A minibinder for a sigma-70 factor

The target is a sigma-70 factor, a subunit that directs bacterial RNA polymerase to promoters. The site is largely helical, with hydrophobic side chains lying among charged ones.

Target sequence: MQQELKDLLPALRRFAYSLTGSMADADDLLQNTVERILTRDMPSDVDLTKWAFRICRNVWIDECRARKVRRDATENPELSDGQVTDGEHQTTKEIEWSRVDAAMSRLPEDQRQIISLVAIQGMPYKMVAEILEVPKGTVMSRLARARAALSEALSPATLRSES

Starting binder, 87 residues: SAEELIRRIIELIEELRRMIRRLRRRIRRGEPDLDEEFFRLDRYTNQLFILLYIILPPEAFDPELAEQAGQVRYAVDQIQEQLDRRR

Modelled complex:
Amino acid sequence: MQQELKDLLPALRRFAYSLTGSMADADDLLQNTVERILTRDMPSDVDLTKWAFRICRNVWIDECRARKVRRDATENPELSDGQVTDGEHQTTKEIEWSRVDAAMSRLPEDQRQIISLVAIQGMPYKMVAEILEVPKGTVMSRLARARAALSEALSPATLRSES
Amino acid sequence: SAEELIRRIIELIEELRRMIRRLRRRIRRGEPDLDEEFFRLDRYTNQLFILLYIILPPEAFDPELAEQAGQVRYAVDQIQEQLDRRR
């Protein structure tokens, strides 16, 4: 199991980054996920990959709940640090990549999860449904909404507005 | 347009390959402090997959580009393993 978990770490890190939108938060989420994987009994009907991704999602949900509680107890500071790399980088490719990352960070949580699992991880819809604990039809509808949102955010018209 | 997006995907793959070659050279030379460069490479590879599998219209999907993206991801994963061993 520990070698199999090691083999999953790149994929889990990618998932954590998709959820958090921040390198520092992604590292924290990954560390907490690995710790929980190593301290829990794996269910008999789930392979390590599905279980690891489900745990990562659940750790993130718990963190989101904790953040909401802190916000509700104080003035709401909201700030998202978009990971915008500034214009010192000269290539159009660099600017394009920053925009994809920014668009992902602005997606609703359920849509970010779907894009990460389907596109980045390449998982079949059935596997995604099992990880997210939703019907396969819900996976398909969330994917359609996520695709529409990303396509709008990255459309040529949107890109042109930045002269 | 799908044609313009395909051109951008091809250009991104080429740039990622250059980044991989550069990072591999730095690893061979035993240079320290490569984690941030690796994370940038891995993050930009994820963005390639989003462009290829989400943004590109399904009718424009090109299996050869998908294979090339997979080769990039495989190389990135190999580099991660090498860096973890140096830990």

The binder's second helix ran from target R14, Y17 and M23, past W97, D101 and I120, to L150 and L154, with its first and third helices contributing flanking contacts. All structures and binding outcomes here were computed, not measured. Each variant was made from the best design so far, the parent, and compared with it. Substitutions always refer to the binder.

1. N46H+Q47I. N46 lay against target R14 and I120, while Q47 touched target W97 and V100 and hydrogen-bonded to the W97 backbone. The mutant was predicted to bind less avidly than the parent. H46 added target Y17, but I47 could not make the hydrogen bond, and binder I50 lost target I120. Either substitution could have been responsible.

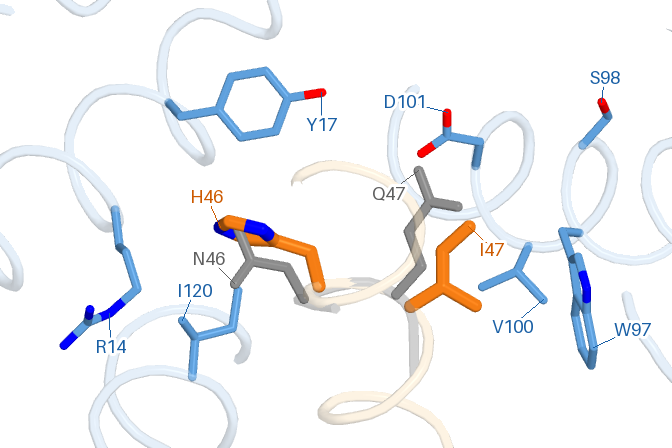
N46H and Q47I near target R14, Y17, W97, V100 and I120, with old side chains gray, new ones orange and target residues blue. Throughout, dashed lines are the polar contacts of just the one model drawn; the description keeps to bonds found in a majority of the models.

2. F39Q+N46E. F39 rested on target Y17 and M23, and N46 on target R14 and I120. Modelled binding dropped. Q39 kept only M23, while E46 left R14 and sat near target D101, where repulsion between carboxylates was a plausible cost.

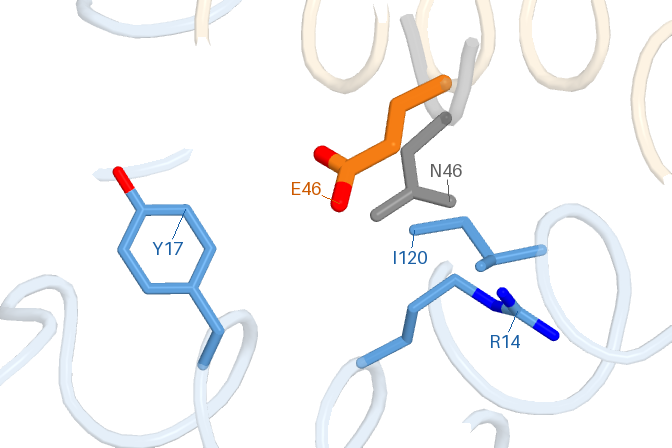
N46E with target R14, Y17 and I120.

3. D42Y+Q47I. D42 formed a salt bridge with target R14, and Q47 lay on target W97 and V100. The prediction was a gain of affinity, and this variant became the parent. Y42 hydrogen-bonded to the R14 backbone and covered R14 and target Y17 and M23; I47 kept W97 and V100. Broader nonpolar contact probably outweighed the lost salt bridge, though neither substitution was tested alone.

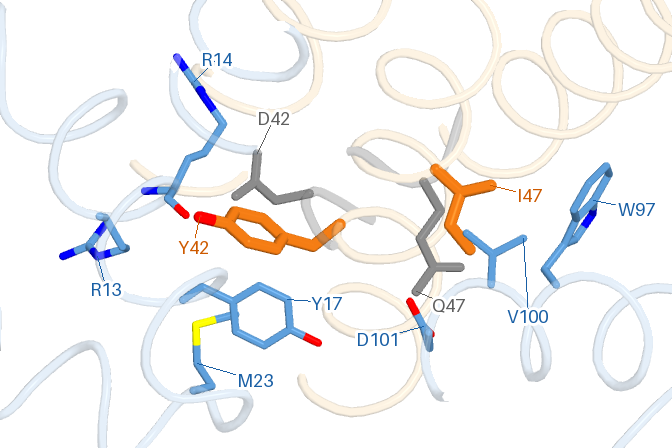
D42Y and Q47I with target R14, Y17, M23, W97 and V100.

4. E36Q+F49L. E36 had no persistent partner, and F49 only grazed target A119 and I120. Computationally, the variant bound comparably to the parent, which was retained. L49 settled against I120 and Q36 brushed target D86, suggesting that both positions were peripheral.

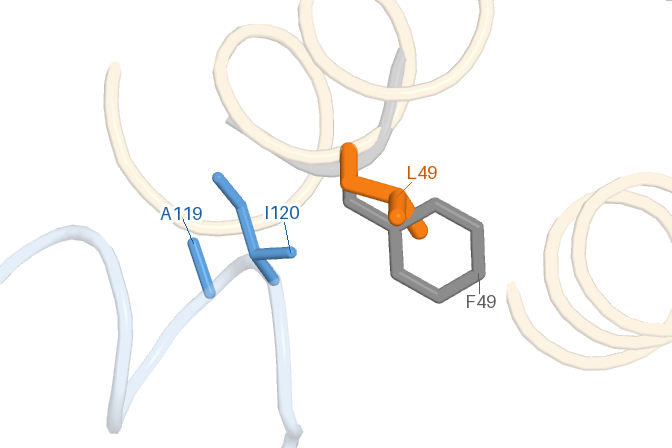
F49L with target A119 and I120.

5. R8I+R73Y. R8 paired with target E96; R73 lay against the like-charged target R14 and hydrogen-bonded to the backbone of target I120. Predicted binding was essentially unchanged, so the parent stayed. I8 gave up the salt bridge, while Y73 hydrogen-bonded to R14. Relief of repulsion may have offset the lost contacts.

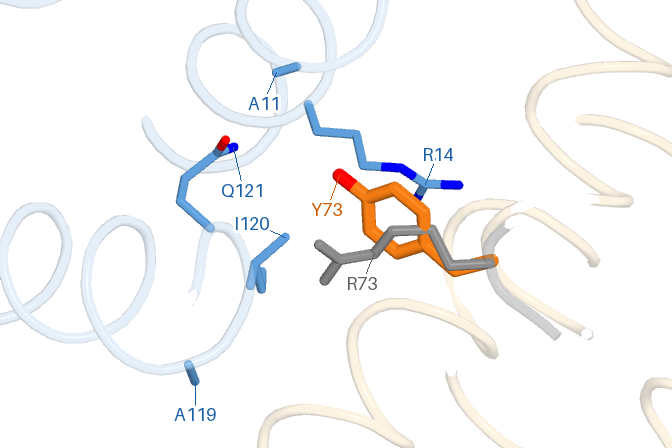
R73Y with target R14, A119 and I120.

6. I47E+I55Y. I47 sat on target W97 and V100, and I55 on target L150 and L154. This mutant was expected to bind less avidly. E47 lost W97, as did binder L12 and L51, and Y55 traded L150 for target S151. A carboxylate probably suited this hydrophobic patch poorly, though the bulky tyrosine may have contributed.

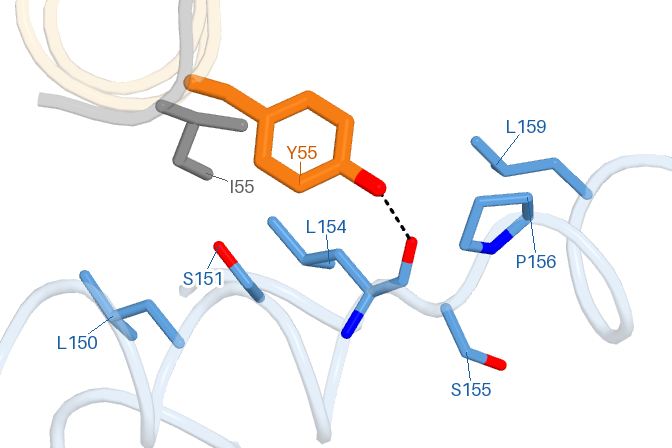
I55Y with target L150, S151 and L154.

7. Y42D+D77E. Y42 covered target R14, Y17 and M23, and D77 paired with R14. Binding fell in the model. E77 preserved its salt bridge, whereas D42 found no lasting partner, so removal of the tyrosine was the likelier cause.

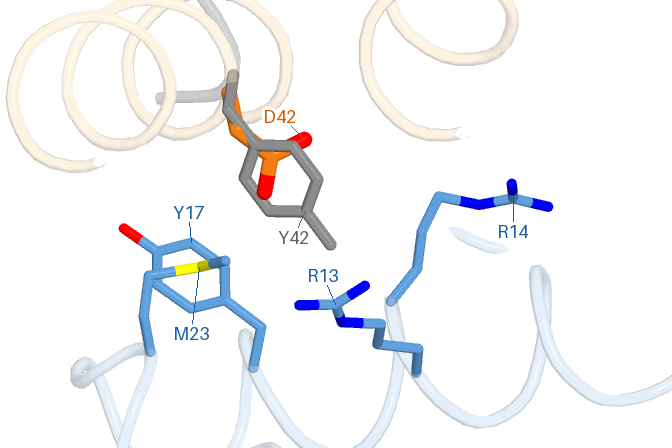
Y42D with target R14, Y17 and M23.

8. E36Y+I55V. E36 was free of steady contacts, and I55 touched target L150 and L154. No real change in affinity was predicted, and the parent stood. Y36 reached target E88, while the shorter V55 held only L154. Either both changes mattered little or they cancelled.

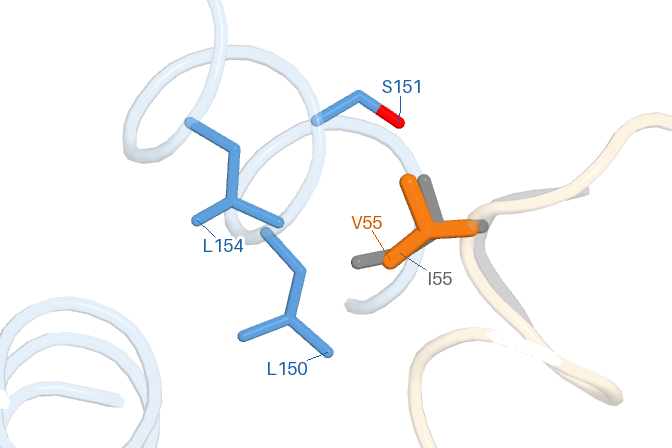
I55V with target L150 and L154.

9. N46H. In this parent, N46 touched only target I120. Computationally, the variant bound more favorably, and it was carried forward. H46 kept I120 and added target Y17, its ring presumably filling that space better. The same substitution had accompanied a loss in variant 1, which had D42 rather than Y42, so its value probably depended on that neighbor.

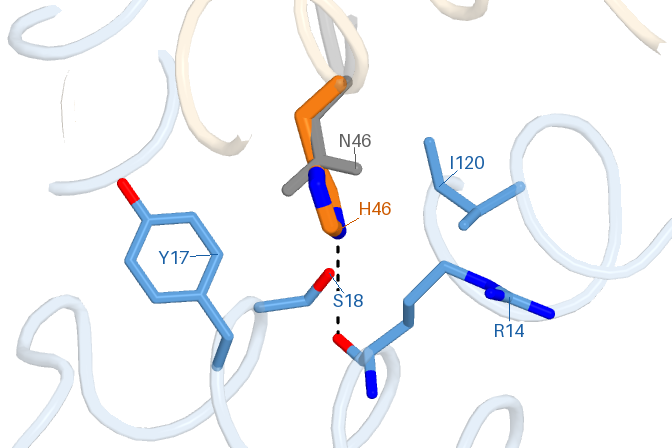
N46H with target R14, Y17, S18 and I120.

10. R8K+R43N. R8 lay on target E96 and W97, salt-bridging the former, and R43 paired with target D101. The result was a worse predicted binder. K8 retained the salt bridge but not the packing; N43 left D101 and hydrogen-bonded to target Y17. Losing the D101 charge pair was a likely contributor.

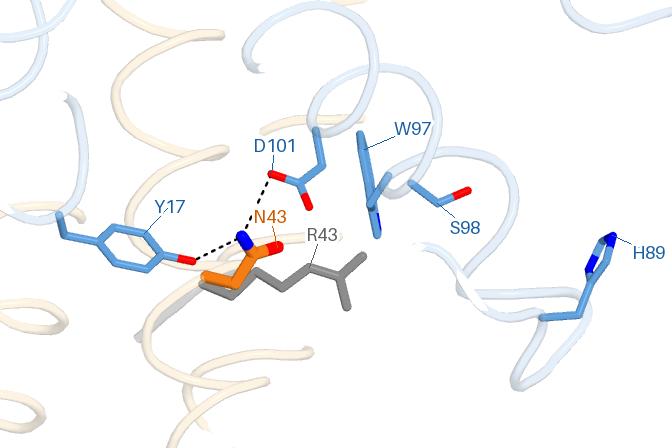
R43N with target Y17 and D101.

11. Y42W+R43L. Y42 hydrogen-bonded to the backbone of target R14, and R43 formed the salt bridge with target D101. The mutant was predicted to bind far less avidly. W42 still covered R14 and target Y17 and M23, and L43 touched Y17 and D101, but both polar interactions were gone. Hydrophobic contact apparently could not replace them.

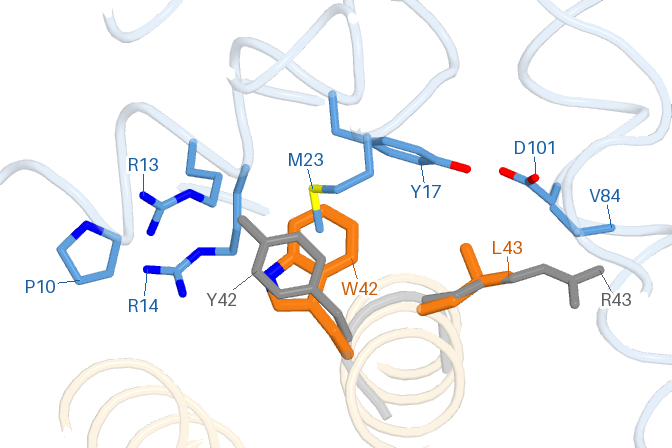
Y42W and R43L with target R14, Y17, M23 and D101.

12. Y42F+I47T. Y42 made its bond to the target R14 backbone, and I47 contacted target W97 and V100. Modelled binding declined. F42 kept the ring contacts without the hydrogen bond, and the smaller, more polar T47 lost W97. Either loss could explain the result.

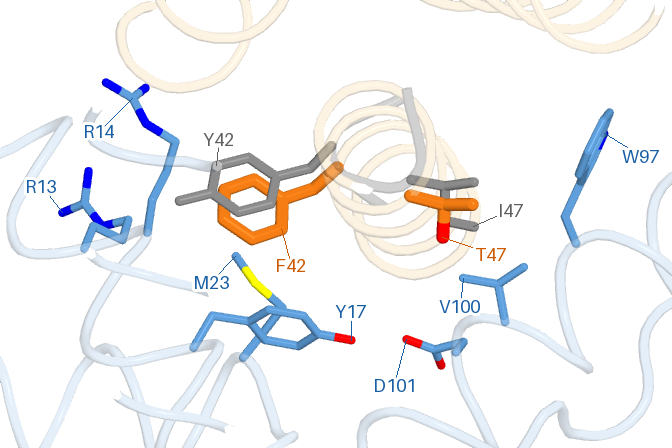
Y42F and I47T with target R14, Y17, M23, W97 and V100.

13. E15K+F39E. E15 had no stable contact in this parent, and F39 touched target M23. Affinity was predicted to rise, and both substitutions were kept. K15 likewise had no partner, and E39 still lay on M23, so the contacts did not explain the gain. Longer-range electrostatics was one possibility.

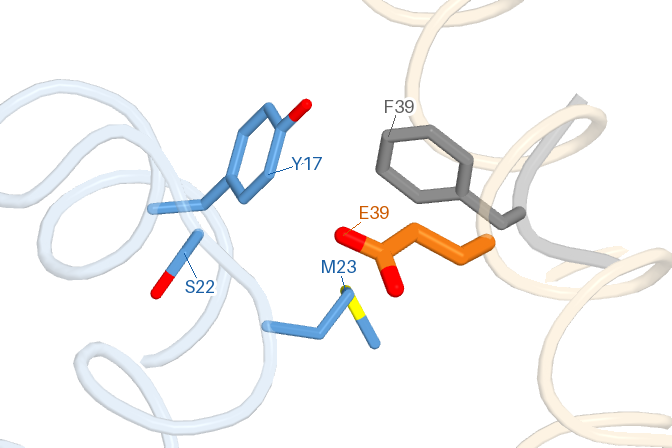
F39E with target Y17, S22 and M23.

14. E39F+Q80Y. E39 rested on target M23, and Q80 on target R13. Computationally, the variant compared unfavorably with the parent. F39 kept M23, and Y80 added M23 and a hydrogen bond to target D27, while binder F38 lost M23. The aromatic rings may have competed for that methionine.

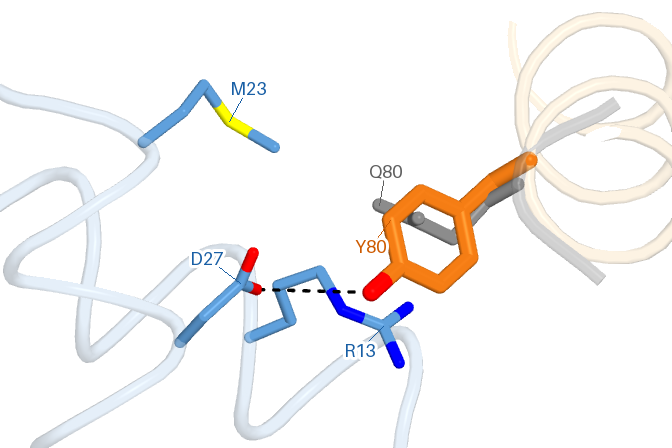
Q80Y with target R13, M23 and D27.

15. R8N+Y42A. R8 lay on target W97, while Y42 bonded to the backbone of target R14 and covered Y17 and M23. This was a weaker binder by prediction. N8 hydrogen-bonded to target E96 and W97, but A42 hardly reached the target, and binder H46 lost a hydrogen bond to target S18. The missing tyrosine probably outweighed the new bonds.

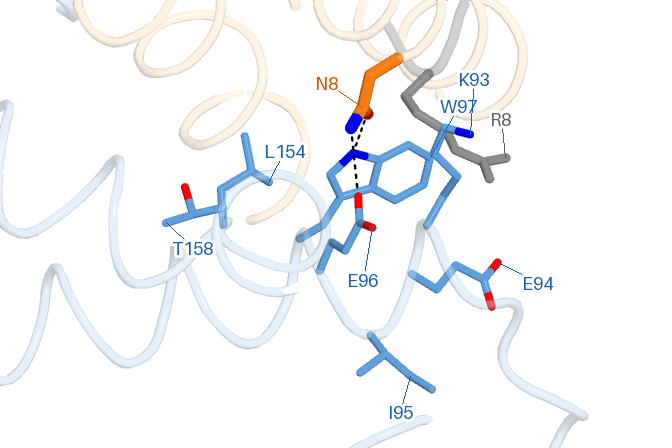
R8N with target K93, E96 and W97.

16. S1F+Y42F. S1, in the terminal loop, had no regular partner; Y42 held the target R14 backbone. The mutant was expected to bind much less avidly. F1 reached target P156, and F42 again kept the ring contacts but lacked the hydrogen bond. This pointed to the tyrosine hydroxyl, although F1 may have added to the loss.

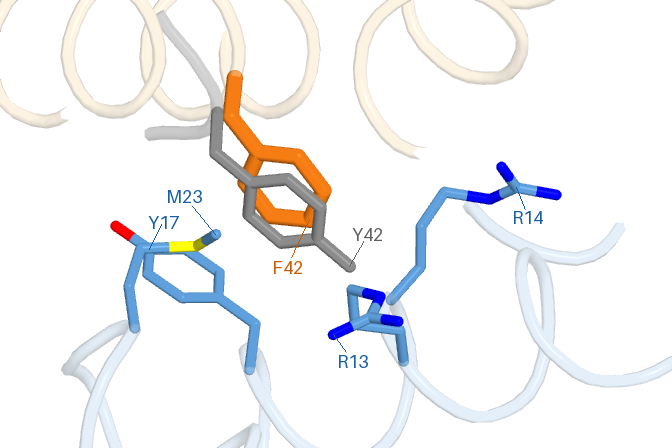
Y42F with target R14, Y17 and M23.

17. R8F+E39W. R8 touched target W97, and E39 target M23. Modelled binding dropped sharply. W39 stayed on M23, but F8 lay against target L159 and R160, binder L5 met target P156, and binder L51 lost W97. This suggested a shifted pose, which could not be assigned to either substitution alone.

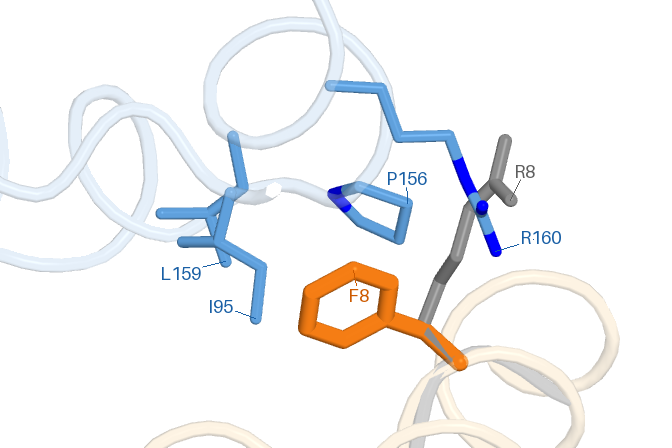
R8F with target I95, P156, L159 and R160, the old binder laid onto the new pose.

The best design was variant 13, carrying E15K+F39E+D42Y+N46H+Q47I. It was predicted to bind far better than the starting binder, with a confidently modelled interface.

Final sequence: SAEELIRRIIELIEKLRRMIRRLRRRIRRGEPDLDEEFERLYRYTHILFILLYIILPPEAFDPELAEQAGQVRYAVDQIQEQLDRRR

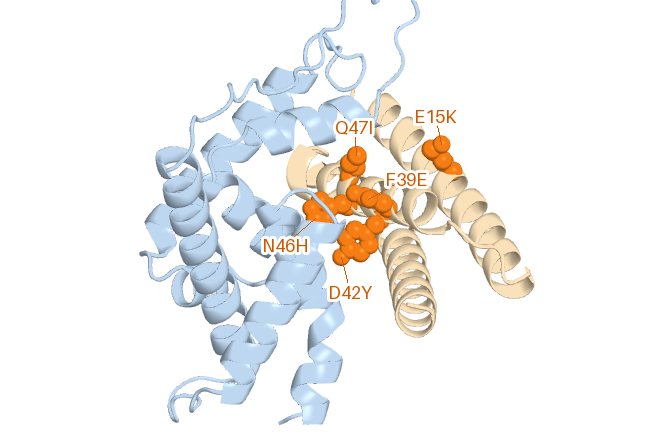
The final complex, with the target pale blue, the binder pale orange and side chains that differ from the start as orange spheres.

For this target, the predictions favored a second helix combining hydrophobic packing with well-placed polar groups. They favored tyrosine at binder position 42, with its ring on target Y17 and M23 and a hydrogen bond to the R14 backbone. Alongside it, they preferred histidine at 46, against target Y17, S18 and I120, and arginine at 43, facing target D101. Isoleucine suited position 47, over target W97 and V100. Binder I50, I54 and I55 continued the hydrophobic stripe across target M104, I115, L150 and L154, while D77 and D84 paired with target R14 and R13. K15 and E39 were favored together, for unclear reasons.

The predictions argued against replacing Y42, even with another aromatic residue, removing the charge at 43, placing glutamate at 46 or 47, or returning a large ring to 39. Most of these changes came in pairs, so their individual costs remain inferences.